The target was a cupin domain-containing protein from Rhodobacterales.

Target sequence: MGNSSDWVEAGEGVRRRVLADDPGMMVVEFRFEQGAVGALHHHPHLQSSFVASGRFDYEIAGETRRLGPGDAVVIPGGAVHGCTAVEAGTLLDVFAPRRADFAPDPA

Starting minibinder sequence: SSILEQLEKLISKAYRKGLTEEQQKKIREIRAFMSEYIAYSDNDDYNEDYDLTDEEREEFEKEFEEALEYLRELLKELN

Predicted starting complex, target first:
């Protein structure tokens, strides 16, 4: 109820919810089952990902980085990226500006 | 497209079964190639002069077919 939205399915074995939302910045929690994949894609938003738990292989602009709890990366706008949960876990992602497609309000 | 979606699905299935480091390395190579294709195929990403030639498209398709075959065989062995 507080500052977070309800969980939304974001692919097989992946759920997300909005934790904080402002036109200039959005914080999103992603939970991944072990082996679940965040599909490769790109968007104009500047994004950071912080690994709260688990272990993830990130693909960013064609390079792979393995991240564990406490690690963070910045994904430039336009960069192709995705991830794989090597161990089940939680990512805290920040987008600037907000991901309007994650918000319930119509355009 | 559908071939990239097939690859993503098979990769996830493989990871859910547990993989050796060598198998993980191979999959990372496949994902890097997928990333390259996505970057070249989408002109919004300031790469507007990067339209694939017919030859380049054919080479990517060949690589994707090989990747699909690898993943399918791997999954048979993991089951």
């Amino acid at each position: 109820m507080g500052n977070s939205s309800d969980w939304v399915e974001a692919g097989e074995g992946v759920r997300r919810r909005v934790l904080a939302d402002d036109p200039g910045m959005m914080v999103v929690e992603f939970r991944f089952e072990q082996g679940a994949v965040g599909a490769l894609h790109h968007h104009p938003h500047l994004q950071s990902s912080f690994v709260a738990s688990g272990r993830f292989d990130y693909e960013i602009a064609g390079e792979t980085r393995r991240l564990g709890p406490g690690d963070a990366v910045v994904i430039p706008g336009g960069a192709v990226h995705g991830c794989t949960a090597v161990e089940a876990g939680t990512l805290l992602d920040v987008f600037a500006p907000r991901r309007a497609d994650f918000a319930p309000d119509p355009a | 497209s559908s071939i990239l979606e097939q690859l993503e699905k098979l990769i996830s299935k493989a990871y859910r079964k547990g993989l050796t480091e060598e198998q993980q390395k191979k999959i990372r190579e496949i994902r890097a190639f997928m990333s390259e294709y996505i970057a070249y195929s989408d002109n919004d990403d300031y790469n507007e002069d990067y339209d694939l030639t017919d030859e380049e498209r054919e080479e990517f398709e060949k690589e994707f077919e090989e990747a699909l075959e690898y993943l399918r065989e791997l999954l048979k062995e993991l089951n």

All structures and changes in binding described here were predicted computationally, not measured.

## Mutant 1: R31->E

R31->E, in the binder's second helix, ranked far worse. The arginine had hydrogen-bonded to the backbone of target G38 and rested against L40 and E59, whereas the mutant could not be placed reliably. Glutamate cannot donate that bond and would probably be repelled by E59.

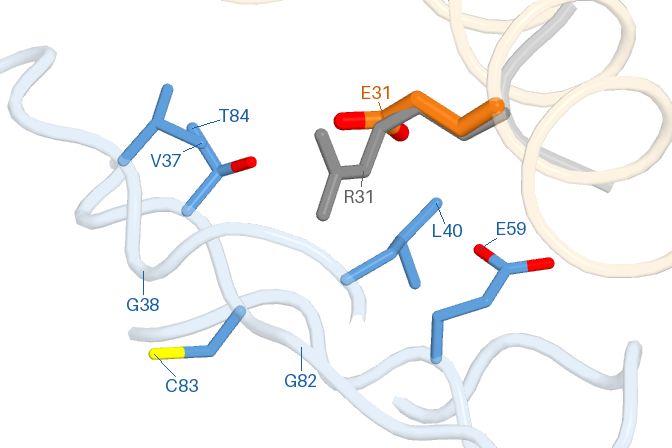
R31->E overlaid on the parent's pose near target G38, L40 and E59, with the old side chain gray, the new one orange and target residues blue. Throughout, dashed lines are the polar contacts of just the one model drawn; only those that persist from model to model count as bonds in the text.

## Mutant 2: R28->K

R28->K, also in the second helix, left the ranking essentially unchanged. Lysine lost the salt bridge to target D57, while staying against T64 and near the similarly charged R66. The salt bridge therefore seemed to contribute little.

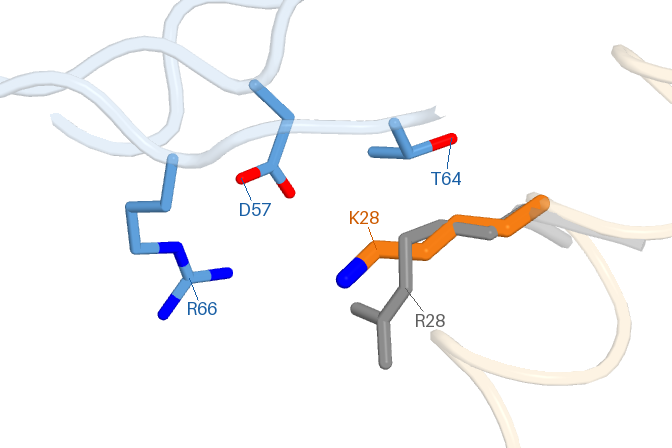
R28->K beside target D57, T64 and R66.

## Mutant 3: Y15->E

With Y15->E in the first helix, the modelled interface deteriorated sharply. Tyrosine had lain against target G35 and T84, its backbone hydrogen-bonded to Q34. No dependable binding mode emerged for glutamate, which probably could not replace the ring's broad surface.

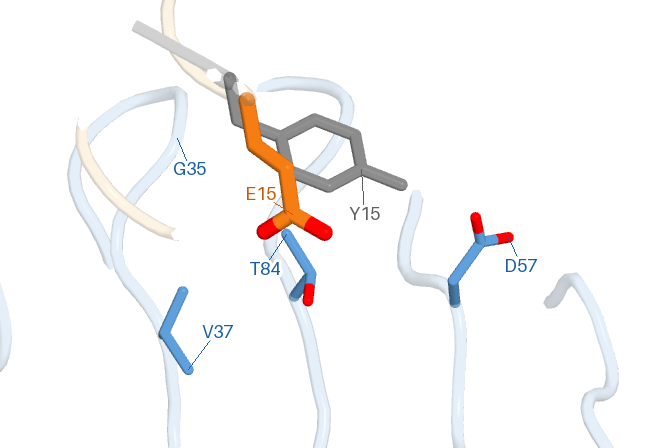
Y15->E overlaid on the parent's pose near target G35, V37, D57 and T84.

## Mutant 4: R31->F

R31->F underperformed badly in silico, and its position on the target was uncertain. Phenylalanine is hydrophobic enough to suit target L40, but cannot donate a hydrogen bond to G38 or complement E59. Together with the glutamate result, this suggested that the site needed arginine's reach and positive tip.

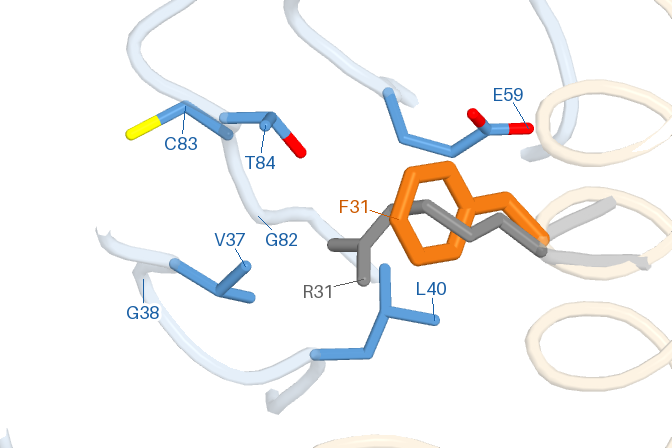
R31->F overlaid on the parent's pose near target G38, L40 and E59.

## Mutant 5: R16->Y

The first-helix substitution R16->Y ranked worse. Arginine had formed a salt bridge with target E33 and touched G35, but the mutant's placement was unreliable. Losing the charge pair at this target loop was a likely cause.

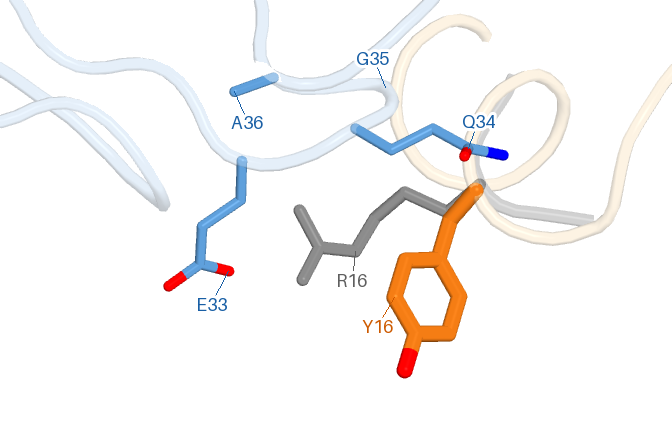
R16->Y beside target E33, Q34 and G35.

## Mutant 6: R28->W

The modelled interface improved greatly with R28->W. Tryptophan replaced the salt bridge to target D57 with a hydrogen bond and lay against both D57 and T64. It probably helped by covering these strand residues with a broad ring while removing a positive charge near R66.

Elsewhere, binder Y15 gained contact with target D57 and binder A32 with target G62, although binder R31 lost its bond to G38. This mutant became the parent sequence.

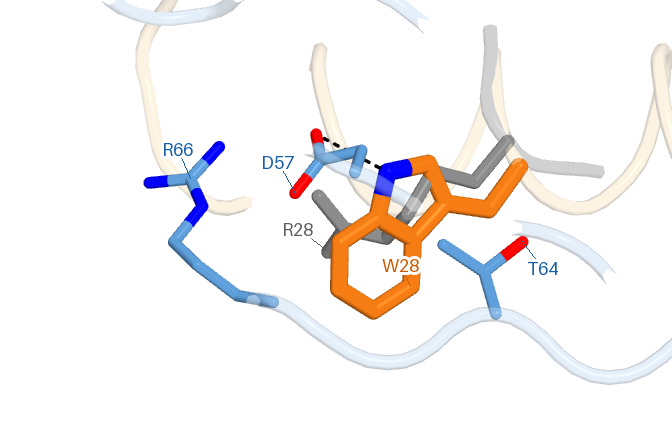
R28->W beside target D57, T64 and R66.

## Mutant 7: E8->D

E8->D, in the first helix, outperformed the parent sequence in silico. Glutamate had touched target V37 and A39 and hydrogen-bonded to the L40 backbone; aspartate kept only V37. However, binder R31 regained its bond to target G38, so the shorter side chain may have let the interface settle more favorably. The substitution was carried forward alongside W28.

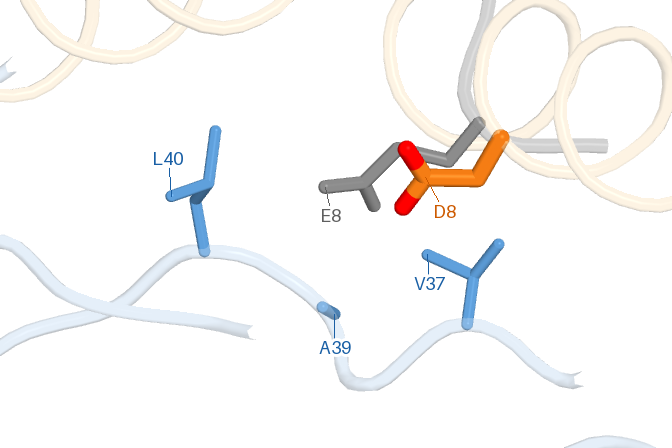
E8->D beside target V37, A39 and L40.

## Mutant 8: D44->A

D44->A, in a binder loop, ranked worse. Neither residue touched the target consistently, so the contacts did not explain the decline.

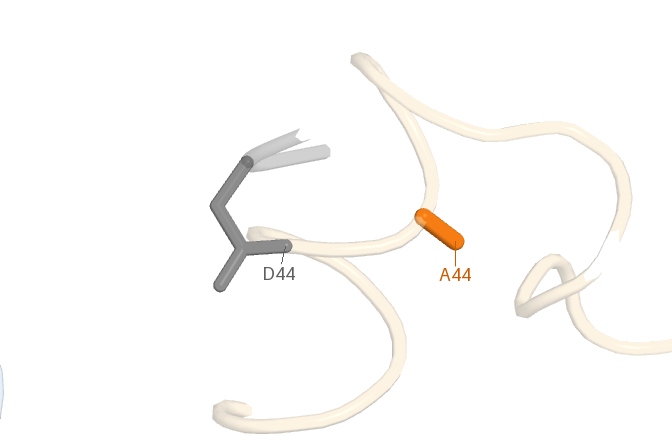
D44->A with the parent overlaid on the mutant's pose and no target residue close enough to draw.

## Mutant 9: D45->P

The ranking held steady with D45->P. Proline restricts the backbone, but neither it nor aspartate made lasting target contact from this loop. The parent sequence was retained.

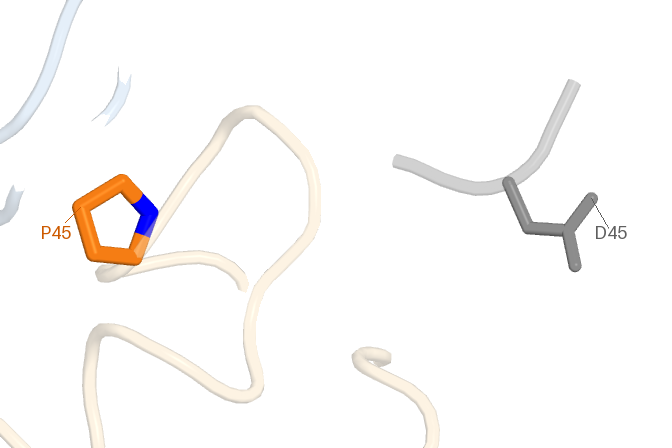
D45->P with the parent overlaid on the mutant's pose and no target residue close enough to draw.

## Mutant 10: S35->A

S35->A, in the second helix, performed about as well as the parent sequence in silico. Serine had only grazed target L40, A61, G62 and V80, while alanine settled against V80. Either small residue appeared acceptable, and serine stayed.

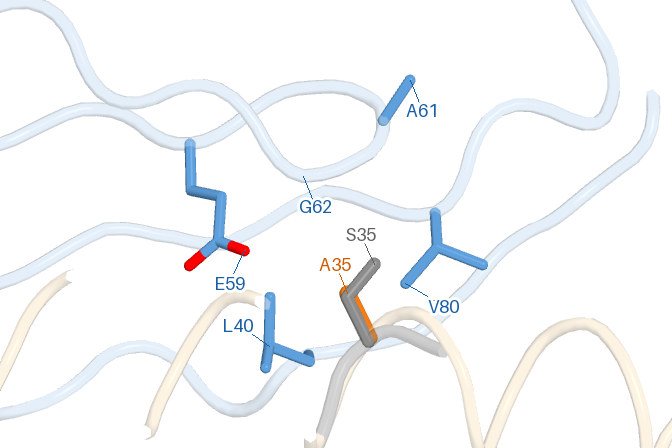
S35->A beside target L40, A61, G62 and V80.

## Mutant 11: W28->L

W28->L made the modelled interface deteriorate. Leucine still touched target D57 and T64 but could not hydrogen-bond to D57. New contacts from binder Y15 to target G35 and binder S35 to target L40 did not compensate. Tryptophan's advantage thus seemed to involve its ring size or NH donor, beyond simply being uncharged.

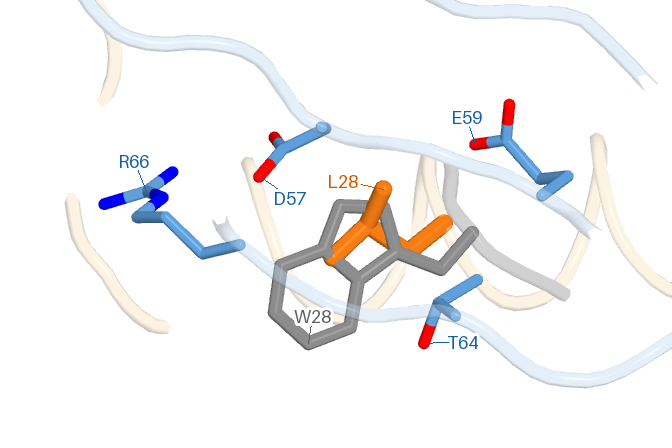
W28->L beside target D57, T64 and R66.

## Mutant 12: D8->G

D8->G underperformed in silico. Aspartate had rested against target V37, which glycine hardly reached, and glycine also tends to destabilize helices. Given the earlier comparison with glutamate, the position appeared to prefer a short side chain over a longer one or none.

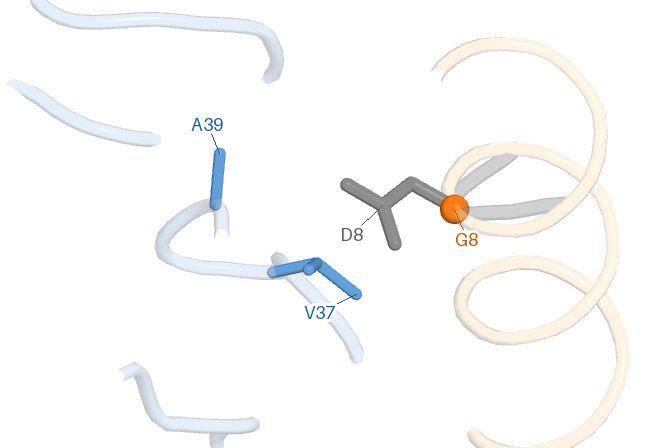
D8->G beside target V37 and A39.

## Mutant 13: Q24->T

Q24->T, in the second helix, ranked better. Glutamine's hydrogen bond to target R66 disappeared, and threonine only brushed D57 and R66. Meanwhile, binder S35 gained a hydrogen bond to the backbone of target G62. A small shift in the helix's seating might have been responsible, though the local contacts offered no clear explanation. T24 joined D8 and W28 in the parent sequence.

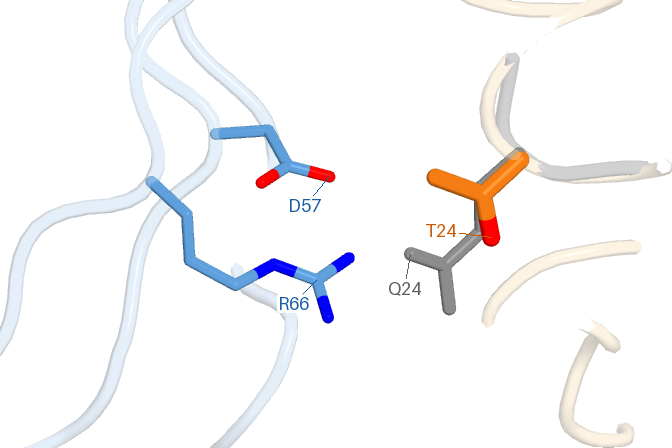
Q24->T beside target D57 and R66.

## Mutant 14: D45->P

Applied to the updated parent sequence, D45->P again made no appreciable difference to the ranking. The position still had no regular target partner. Binder D42 gained contact and a hydrogen bond with target H42, and the binder's A32 backbone bonded to target E59. Against that, binder R31 lost its packing with E59, and S35 its bond to G62. These changes may have offset each other, and proline was not adopted.

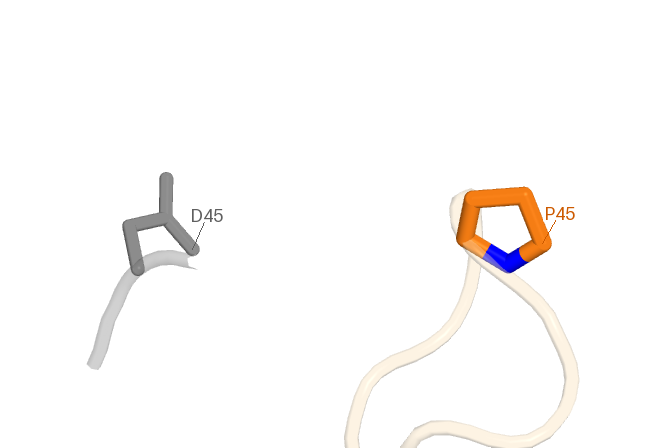
D45->P with the updated parent overlaid on the mutant's pose and no target residue close enough to draw.

## Mutant 15: Y15->A

Y15->A ranked far worse. By now, tyrosine lay against target D57, T84 and V86 and hydrogen-bonded to D57, in addition to its backbone bond to Q34. With alanine, no trustworthy arrangement was found. Since both alanine and glutamate retain the backbone, their results pointed to the tyrosine side chain as an anchor.

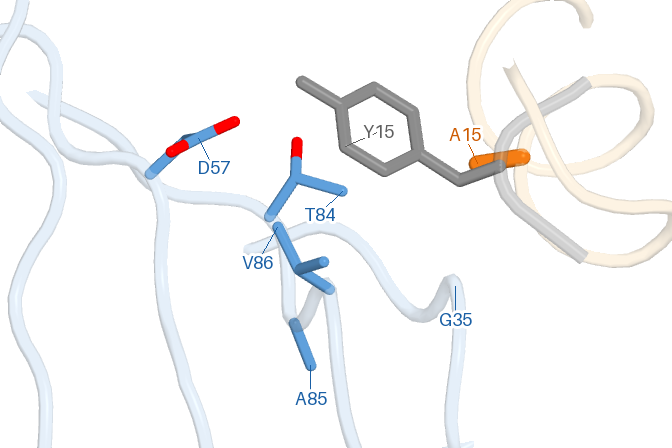
Y15->A beside target G35, D57, T84 and V86.

## Mutant 16: E63->R

The modelled interface neither improved nor deteriorated appreciably with E63->R in the third helix. Neither side chain engaged the target steadily, which probably explained the tolerance for charge reversal. Binder R31 lost its packing with target E59, and binder S35 its bond to G62, without evident cost. The parent sequence stood.

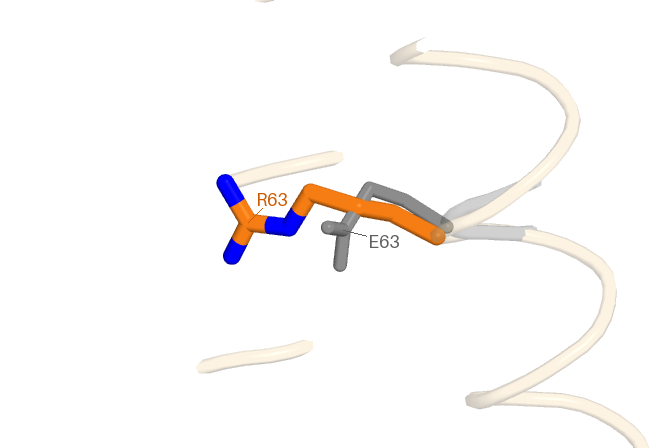
E63->R with no target residue close enough to draw.

## Mutant 17: N47->Y

The loop substitution N47->Y ranked level with the parent sequence and was not kept. Like asparagine, tyrosine found no lasting target partner. The bond from binder S35 to target G62 vanished again, suggesting that it was dispensable.

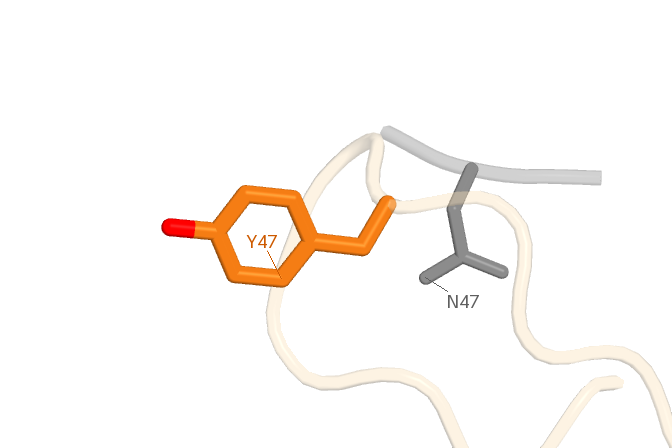
N47->Y with no target residue close enough to draw.

## What the predictions favored

The best design was mutant 13, carrying E8->D, Q24->T and R28->W. It ranked far better than the starting minibinder, and its interface was predicted with confidence.

Final sequence: SSILEQLDKLISKAYRKGLTEEQTKKIWEIRAFMSEYIAYSDNDDYNEDYDLTDEEREEFEKEFEEALEYLRELLKELN

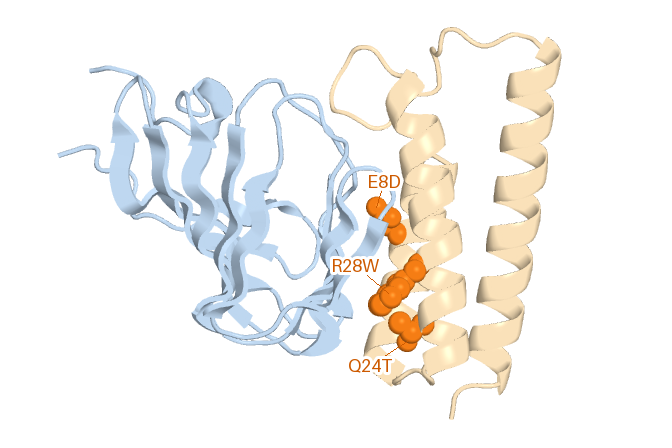
The final complex, with the target pale blue, the binder pale orange and the side chains that differ from the start as orange spheres.

The predictions favored a binder whose first two helices presented two aromatics and two arginines. Y15 covered target D57, T84 and V86, and W28 covered D57 and T64, with both hydrogen-bonding to D57. R16 formed a salt bridge with target E33, while R31 formed one with E59, bonded to the G38 backbone and lay against L40.

Around these anchors, the predictions preferred short side chains: aspartate at binder position 8 against target V37, threonine at 24, and serine or alanine at 35. Binder M34 and I38 supplied hydrophobic contact with target L40, and I38 also with V80, although neither was varied.

The changes to avoid were removing the ring at binder position 15 or 28, giving up the arginine at 16 or 31, and placing glycine at 8 or alanine at 44. Substitutions at 45, 47 and 63, which lacked steady target contact, brought no predicted gain.